# Reading a nanobody interface with a DUF5666 domain

The target is a DUF5666 domain-containing protein from a Dehalococcoidia bacterium: MSIVAVALIFGSYCGGDSGETGVSEGVFEGLITSVEVRTLLDLESIEVTDDAGTSLVFHAGGQRFVEFTPSHVREHMLQGLGVIVTYRKLDDGTLYIVTIRDRPR

The starting binder is a nanobody of 120 residues: QVQLQESGGGLVQPGGSLRLSCAASGSMFQIPDSGWYRQAPGKQREQVATIQLDPTWDYADSVKGRFTISRDNAKNTVYLQMNSLKPEDTAVYYCNALVDPDEDKWRISWGQGTQVTVSS

Predicted structure:
Amino acid sequence: MSIVAVALIFGSYCGGDSGETGVSEGVFEGLITSVEVRTLLDLESIEVTDDAGTSLVFHAGGQRFVEFTPSHVREHMLQGLGVIVTYRKLDDGTLYIVTIRDRPR
Amino acid sequence: QVQLQESGGGLVQPGGSLRLSCAASGSMFQIPDSGWYRQAPGKQREQVATIQLDPTWDYADSVKGRFTISRDNAKNTVYLQMNSLKPEDTAVYYCNALVDPDEDKWRISWGQGTQVTVSS
């Protein structure tokens, strides 16, 4: 079963005008509830679900995250450890990961 | 989608035993990775025991020799046998299951929890 992510747009409502482009950025935190892996070292995407039950899918976009390898993400899932994702939203609504870090305990 | 339901919690005296069950239902053929976790009031959730597809077991030091995790694939159920219970084992116990139906996609499911209270 796959969970269809509901995209949340930050910044676009607050900014009115960021002055630059149509690209918006945001922050989302929660538990990693689903992962798609591209290679042993590379994520394809992660699904993060916040405390309210809202889920978003964030794509790696071909990036390699040195500290958030697939095995590290798997450990986070099994341990119930939260993450904070900084992302950018493209014009087509796709969410791309800028950073992933541990949520403070 | 996989749904997990814990059962077997309750009130027990120190030195007693309980057996927790984590029954999985839904679109799943086999539970590859699963575990039991617990959370006492005011504390962070902690790992108690895990069982993996390549039958690897791991236990928290505080429960080694007293708790045993096991799996019954025919029933899609993971068990936690808890013996020689102590007051510090009092917590809500949660199970999880990591499902990997095609190796490249992982999904975690958590149960709602079952209360274990060890008290004289």
């Amino acid at each position: 079963m796959s969970i269809v992510a509901v995209a949340l747009i930050f910044g676009s409502y607050c900014g009115g005008d960021s002055g630059e482009t149509g690209v918006s950025e945001g922050v989302f935190e929660g538990l990693i509830t689903s992962v798609e892996v591209r290679t042993l070292l590379d994520l394809e995407s992660i699904e993060v679900t916040d405390d309210a039950g809202t889920s978003l899918v964030f794509h790696a976009g071909g990036q390699r995250f040195v500290e958030f390898t697939p095995s590290h993400v798997r450990e986070h899932m099994l341990q119930g450890l939260g993450v904070i994702v900084t992302y950018r939203k493209l014009d087509d609504g796709t969410l791309y990961i800028v950073t992933i870090r541990d949520r403070p305990r | 989608q996989v749904q997990l339901q814990e059962s077997g919690g309750g009130l027990v005296q120190p030195g007693g035993s309980l057996r927790l069950s984590c029954a999985a239902s839904g679109s799943m053929f086999q539970i590859p990775d699963s575990g039991w976790y617990r959370q006492a009031p005011g504390k962070q959730r902690e790992q108690v025991a895990t069982i993996q597809l390549d039958p690897t077991w791991d236990y928290a030091d505080s429960v080694k020799g007293r708790f045993t995790i096991s799996r019954d694939n025919a029933k899609n159920t993971v068990y936690l046998q808890m013996n020689s219970l102590k007051p510090e084992d009092t917590a809500v116990y949660y199970c999880n299951a990591l499902v990997d139906p095609d190796e490249d996609k992982w999904r975690i499911s958590w149960g709602q929890g079952t209360q274990v209270t060890v008290s004289s």

The site on the target combines a strand running from I32 to V37, the strand residue E47, the helical residues R74, M77, L78 and Q79, and the loop residues G80 and R105. The nanobody lays its CDR3 loop along the strand, backbone to backbone, while framework residues such as Y37 and W110 meet the region from target L78 to G80. Numbering runs sequentially along each chain, with no antibody scheme.

Every structure and outcome here is a computer prediction, and none has been measured. Substitutions are always in the binder, and each round is compared with the parent sequence, the best design up to that point.

## Round 1: W106E

Q: What happens when W106E replaces a large CDR3 aromatic with an acid?

A: The substitution is expected to enhance affinity. The tryptophan lies against target V35, V37, P70, R74 and M77. Glutamate gives up most of that coverage, but keeps the backbone hydrogen bonds to target S34 and V35 and forms a salt bridge with R74. Elsewhere, binder W110 loses touch with target G80. The charge pairing plausibly outweighs the lost nonpolar surface, and E106 enters the parent sequence.

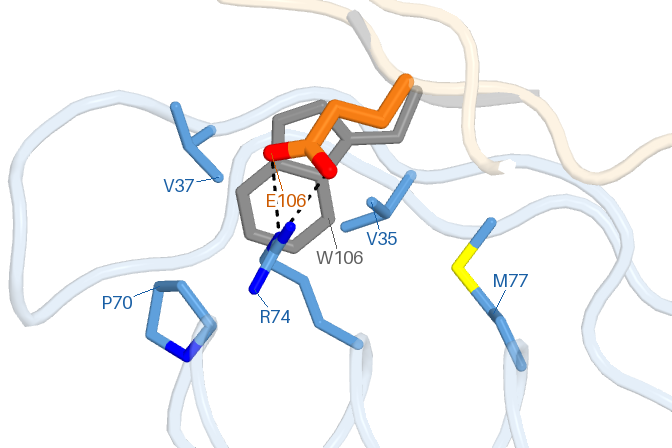
W106E is shown near target V35, V37, P70, R74 and M77, with the old side chain gray, the new one orange and target residues blue. Throughout, dashed lines are the polar contacts of just the one model drawn; the text follows the consensus of the predictions, so the two can differ.

## Round 2: K105I + E106I + I108M

Q: How does a more hydrophobic CDR3 fare, with K105I + E106I + I108M?

A: It is predicted to bind much worse. In the parent sequence, K105 rests against target E36, E106 pairs with target R74, and I108 nestles among target T33, M77 and L78. The variant cannot be placed reliably, so its contacts are unknown. Isoleucine cannot make the salt bridge, but any of the substitutions could contribute.

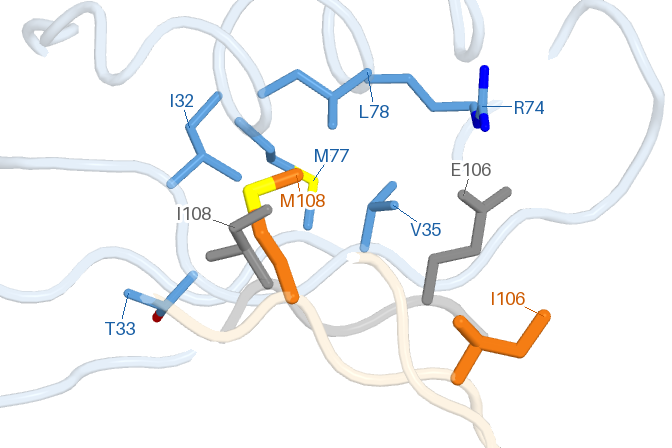
E106I and I108M are overlaid on the parent's pose, beside target I32, T33, V35, R74, M77 and L78.

## Round 3: N96V + D104E + R107N

Q: What does N96V + D104E + R107N do to CDR3?

A: The calculation strongly disfavors it and finds no dependable binding arrangement. Binder N96 normally hydrogen-bonds to the backbone of target L78, which a valine side chain cannot do. D104 bonds to target V37 through its backbone, and R107 only grazes target T33, S34 and M77. That makes N96V a reasonable suspect, though it is not isolated.

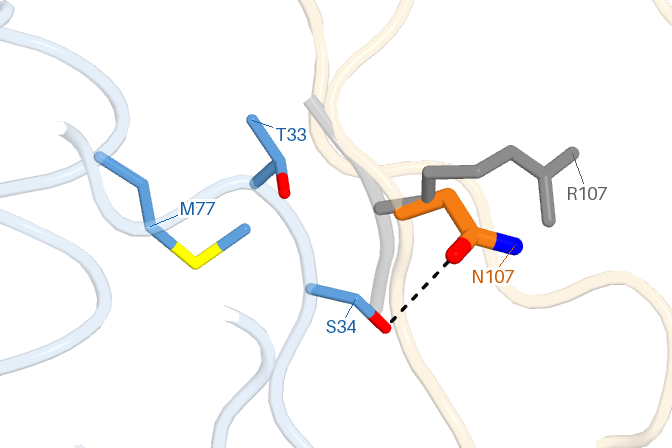
R107N appears with target T33, S34 and M77.

## Round 4: P32L + V99Y + D104T

Q: What follows from P32L in CDR1, joined by V99Y + D104T in CDR3?

A: This design is predicted to bind better. Positions 32 and 99 make no lasting target contact before or after, and T104 keeps the backbone bond to target V37. Elsewhere, binder R45 gains a hydrogen bond to the backbone of target G80, and binder W110 settles against target Q79 and G80. Removing an acid near target E36 may help, as may a change in loop shape, but the credit cannot be divided. All three substitutions are carried forward.

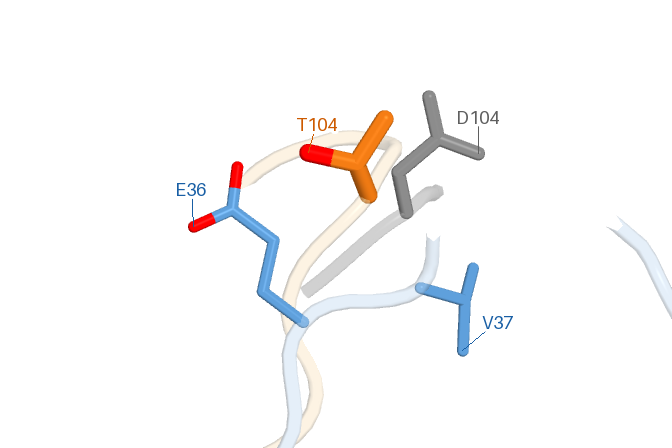
D104T is drawn beside target E36 and V37.

## Round 5: N96R + T104W + E106R

Q: How does CDR3 respond to the long or bulky side chains of N96R + T104W + E106R?

A: The combination is expected to reduce affinity sharply. No trustworthy complex emerges, so we can reason only from the parent sequence. E106R puts a positive charge where an acid pairs with target R74, suggesting repulsion. The other substitutions enlarge the residues that bond to the backbones of target L78 and V37, and may add crowding.

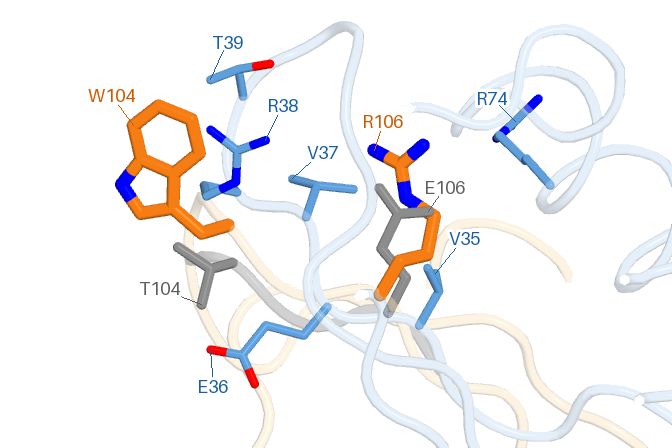
E106R and T104W are shown with target V35, E36, V37, R38, T39 and R74.

## Round 6: K105L + E106D + I108L

Q: What about K105L + E106D + I108L, which keeps an acid at 106 and an aliphatic residue at 108?

A: It is predicted to be very harmful, and the binder's placement becomes uncertain. Aspartate is a carbon shorter than glutamate and may reach target R74 poorly. Leucine branches differently from isoleucine, which could matter against target T33, M77 and L78. K105L also removes a positive charge beside target E36. These possibilities cannot be separated.

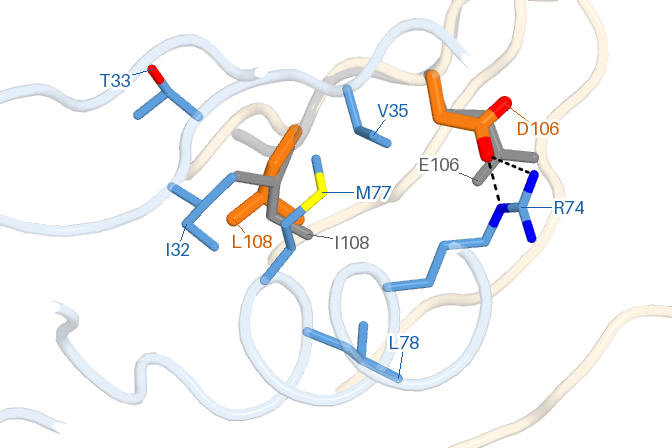
E106D and I108L appear among target I32, T33, V35, R74, M77 and L78.

## Round 7: N96W + T104D + E106D

Q: Where does N96W + T104D + E106D leave the design?

A: Predicted binding is far worse, with no credible docking geometry. T104D restores a residue that earlier designs accommodate while bonding to target V37. Suspicion therefore falls more on the large ring replacing N96 at target L78, or on the shortened acid facing target R74.

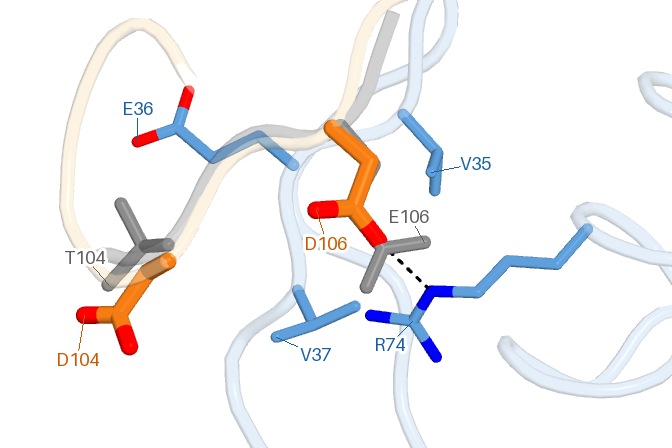
E106D and T104D are drawn with target V35, E36, V37 and R74.

## Round 8: T56I

Q: Does T56I, in CDR2, make a difference?

A: It is predicted to be harmless, with no clear gain. Neither threonine nor isoleucine holds a contact with the target, which probably explains the indifference. The bond from binder R45 to target G80 disappears without apparent cost. The parent sequence keeps T56.

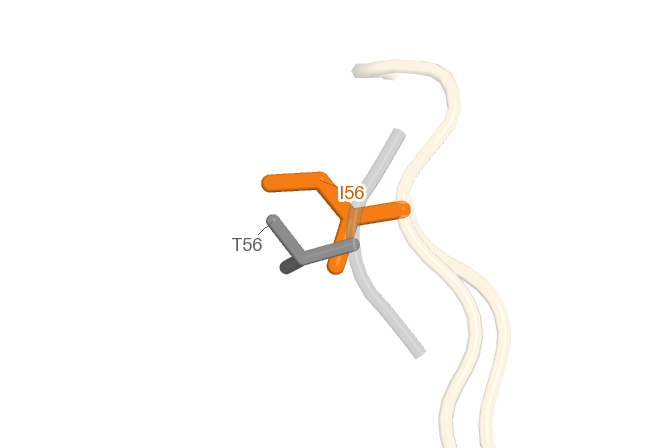
T56I is shown alone, as no target residue is near enough to draw.

## Round 9: N96F

Q: What does N96F do on its own at the base of CDR3?

A: This single substitution is strongly disfavored by the calculation. Asparagine's compact amide hydrogen-bonds to the backbone of target L78, whereas phenylalanine is larger and has no polar group to offer. The variant has no reliable bound structure, but the result suggests that this position needs suitable size as well as hydrogen bonding.

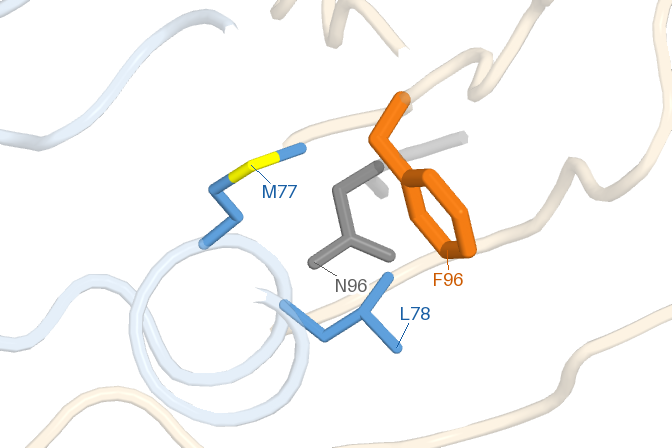
N96F sits beside target M77 and L78.

## Round 10: T104L + R107D + I108L

Q: How does the design take T104L + R107D + I108L in CDR3?

A: A large drop in affinity is expected. L104 keeps the backbone bond to target V37 and adds side-chain contact there. D107 hydrogen-bonds to target S34, but loses the salt bridge to target E47 and brings a like charge toward it. L108 retains the backbone bond to target T33 and contact with M77, yet no longer fits against T33 and L78. Binder Q47 and W110 also let go of target Q79. The strand pairing survives, so it is evidently not sufficient.

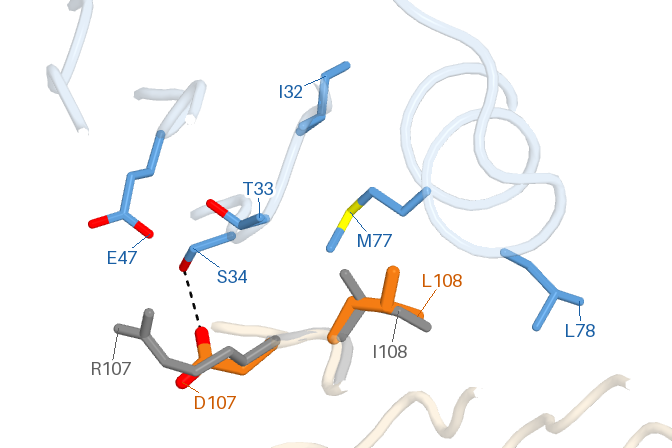
I108L and R107D are shown with target I32, T33, S34, E47, M77 and L78.

## Round 11: D33S + N96R + L98Y

Q: What comes of D33S in CDR1 together with N96R + L98Y in CDR3?

A: The variant is predicted to bind far worse. S33 loses the contact that D33 makes with target L78, and Y98 touches L78 but no longer target R74. R96 still hydrogen-bonds to the L78 backbone and also leans against that residue, so keeping this bond is no guarantee. Binder W110 gains target L31, while binder Y37 and Q47 lose target Q79 and binder R45 loses target G80. The larger side chains may be displacing the framework.

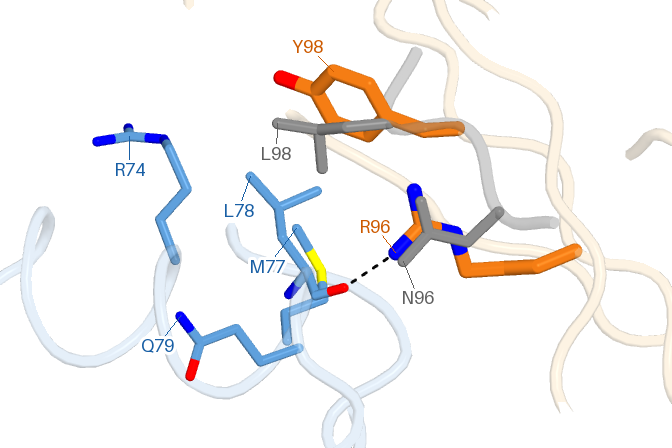
L98Y and N96R appear with target R74, M77, L78 and Q79.

## Round 12: L98W

Q: What is the effect of L98W alone in CDR3?

A: It is expected to reduce affinity greatly. Leucine fits against target R74 and L78, while the tryptophan variant yields no convincing complex. A rigid double ring probably needs more room than this spot offers, a reading consistent with the tyrosine in round 11.

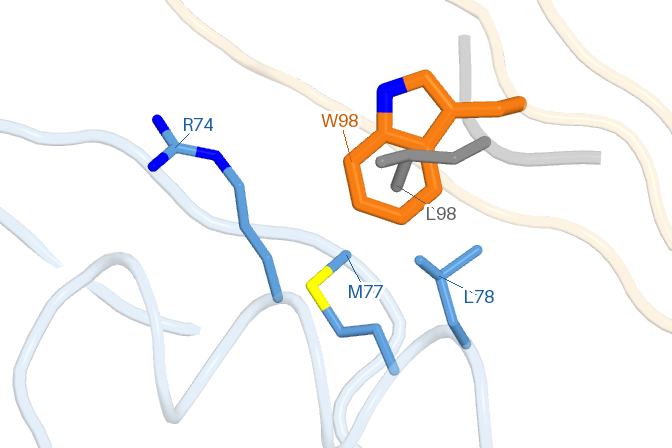
L98W is drawn next to target R74, M77 and L78.

## Round 13: I108D

Q: What if I108D introduces an acid late in CDR3?

A: The calculation disfavors it heavily and cannot settle on a bound position. Isoleucine bonds backbone to backbone with target T33, and its side chain covers T33, M77 and L78. Aspartate would shrink that cover and put a charge against a largely nonpolar patch, a likely reason for the loss.

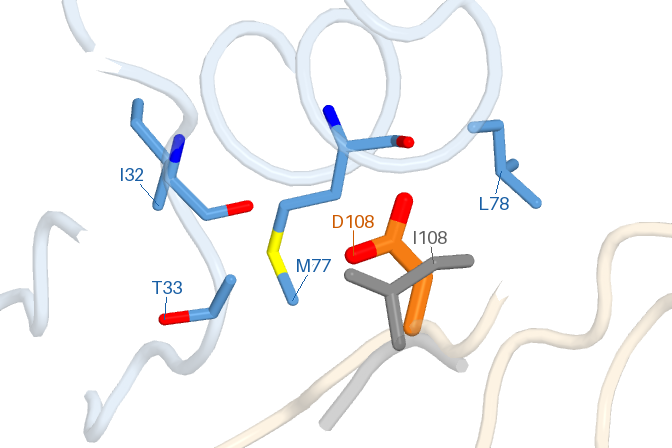
I108D is superimposed on the parent's pose, with target I32, T33, M77 and L78.

## Round 14: D33K + W57I + D102T

Q: What happens with D33K + W57I + D102T, one substitution in each CDR?

A: The set is predicted to be helpful. K33 touches target L78, as D33 does, and positions 57 and 102 stay off the target. Binder T104 gains a hydrogen bond to target E36, while binder R45 loses its bond to target G80. The binder also becomes less negative, which might suit a site containing acids, but the contacts do not reveal which substitution matters. All three join the parent sequence.

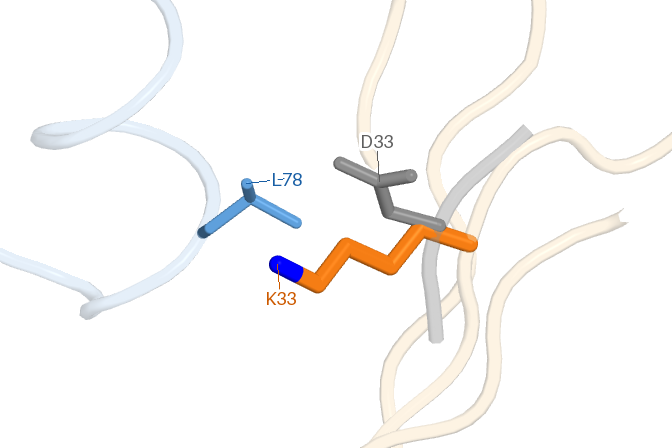
D33K is shown beside target L78.

## Round 15: R107Q

Q: How does R107Q, which removes a CDR3 charge, compare?

A: Expected affinity is essentially unchanged. Glutamine gives up the salt bridge to target E47 and rests against target S34 instead. The charge pair thus appears dispensable in this design, although nothing is gained and the parent sequence retains R107.

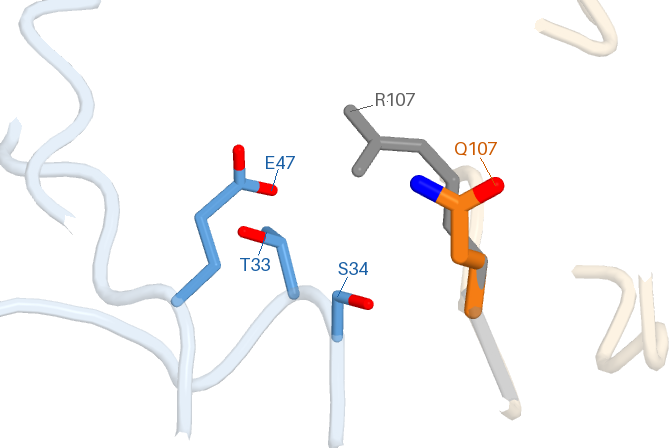
R107Q appears with target T33, S34 and E47.

## Round 16: N96A + K105W + R107Y

Q: What results when N96A + K105W + R107Y trims one CDR3 side chain and makes two others aromatic?

A: Binding is predicted to be much worse, and no arrangement on the target is secure. Alanine cannot reproduce the side-chain bond to target L78. K105 only brushes target S34, V35 and E36, and round 15 suggests that R107 can spare its bridge to target E47. N96A is a plausible cause, though the new rings could also disturb the loop.

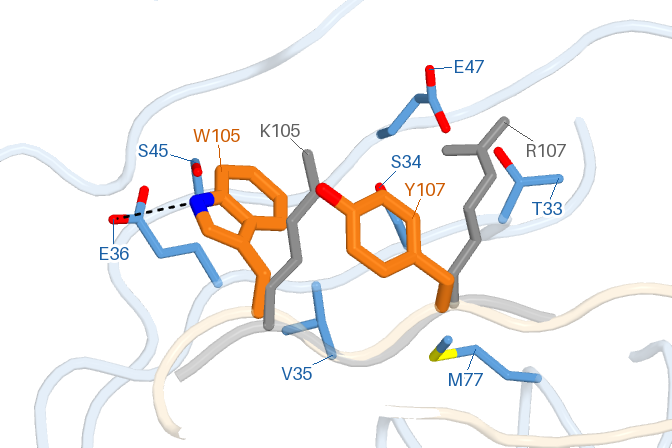
K105W and R107Y are drawn with target T33, S34, V35, E36, S45, E47 and M77.

## The final design

The best design comes from round 14 and carries P32L + D33K + W57I + V99Y + D102T + D104T + W106E. It is predicted to bind far better than the starting nanobody, with a confidently modelled interface.

Its sequence is: QVQLQESGGGLVQPGGSLRLSCAASGSMFQILKSGWYRQAPGKQREQVATIQLDPTIDYADSVKGRFTISRDNAKNTVYLQMNSLKPEDTAVYYCNALYDPTETKERISWGQGTQVTVSS

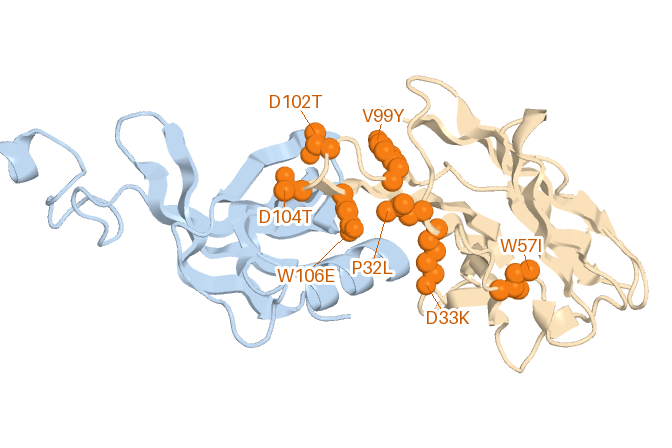
The whole final complex is shown with the target pale blue, the binder pale orange and the side chains that differ from the start as orange spheres.

## What this target wants

The predictions favor a CDR3 whose residues 104, 106 and 108 pair through their backbones with target V37, V35 and T33. Glutamate is preferred over tryptophan at 106, where it meets target R74. Threonine at 104 can reach target E36, and 107 accepts either arginine or glutamine.

Around target L78, the calculation favors a compact amide at binder 96, leucine at 98 and isoleucine at 108. Binder K33, Y37 and W110 complete the cover of L78, with Y37 bonding to its backbone. Binder Q47 hydrogen-bonds to target Q79, and binder Q44 meets target R105.

The clearest things to avoid are phenylalanine at 96, tryptophan at 98 and aspartate at 108, each predicted to be very harmful alone. Every other replacement of N96, L98, E106 or I108 also falls in a strongly disfavored design, as do those of K105, though always alongside other substitutions. Positions away from the target appear to offer more freedom.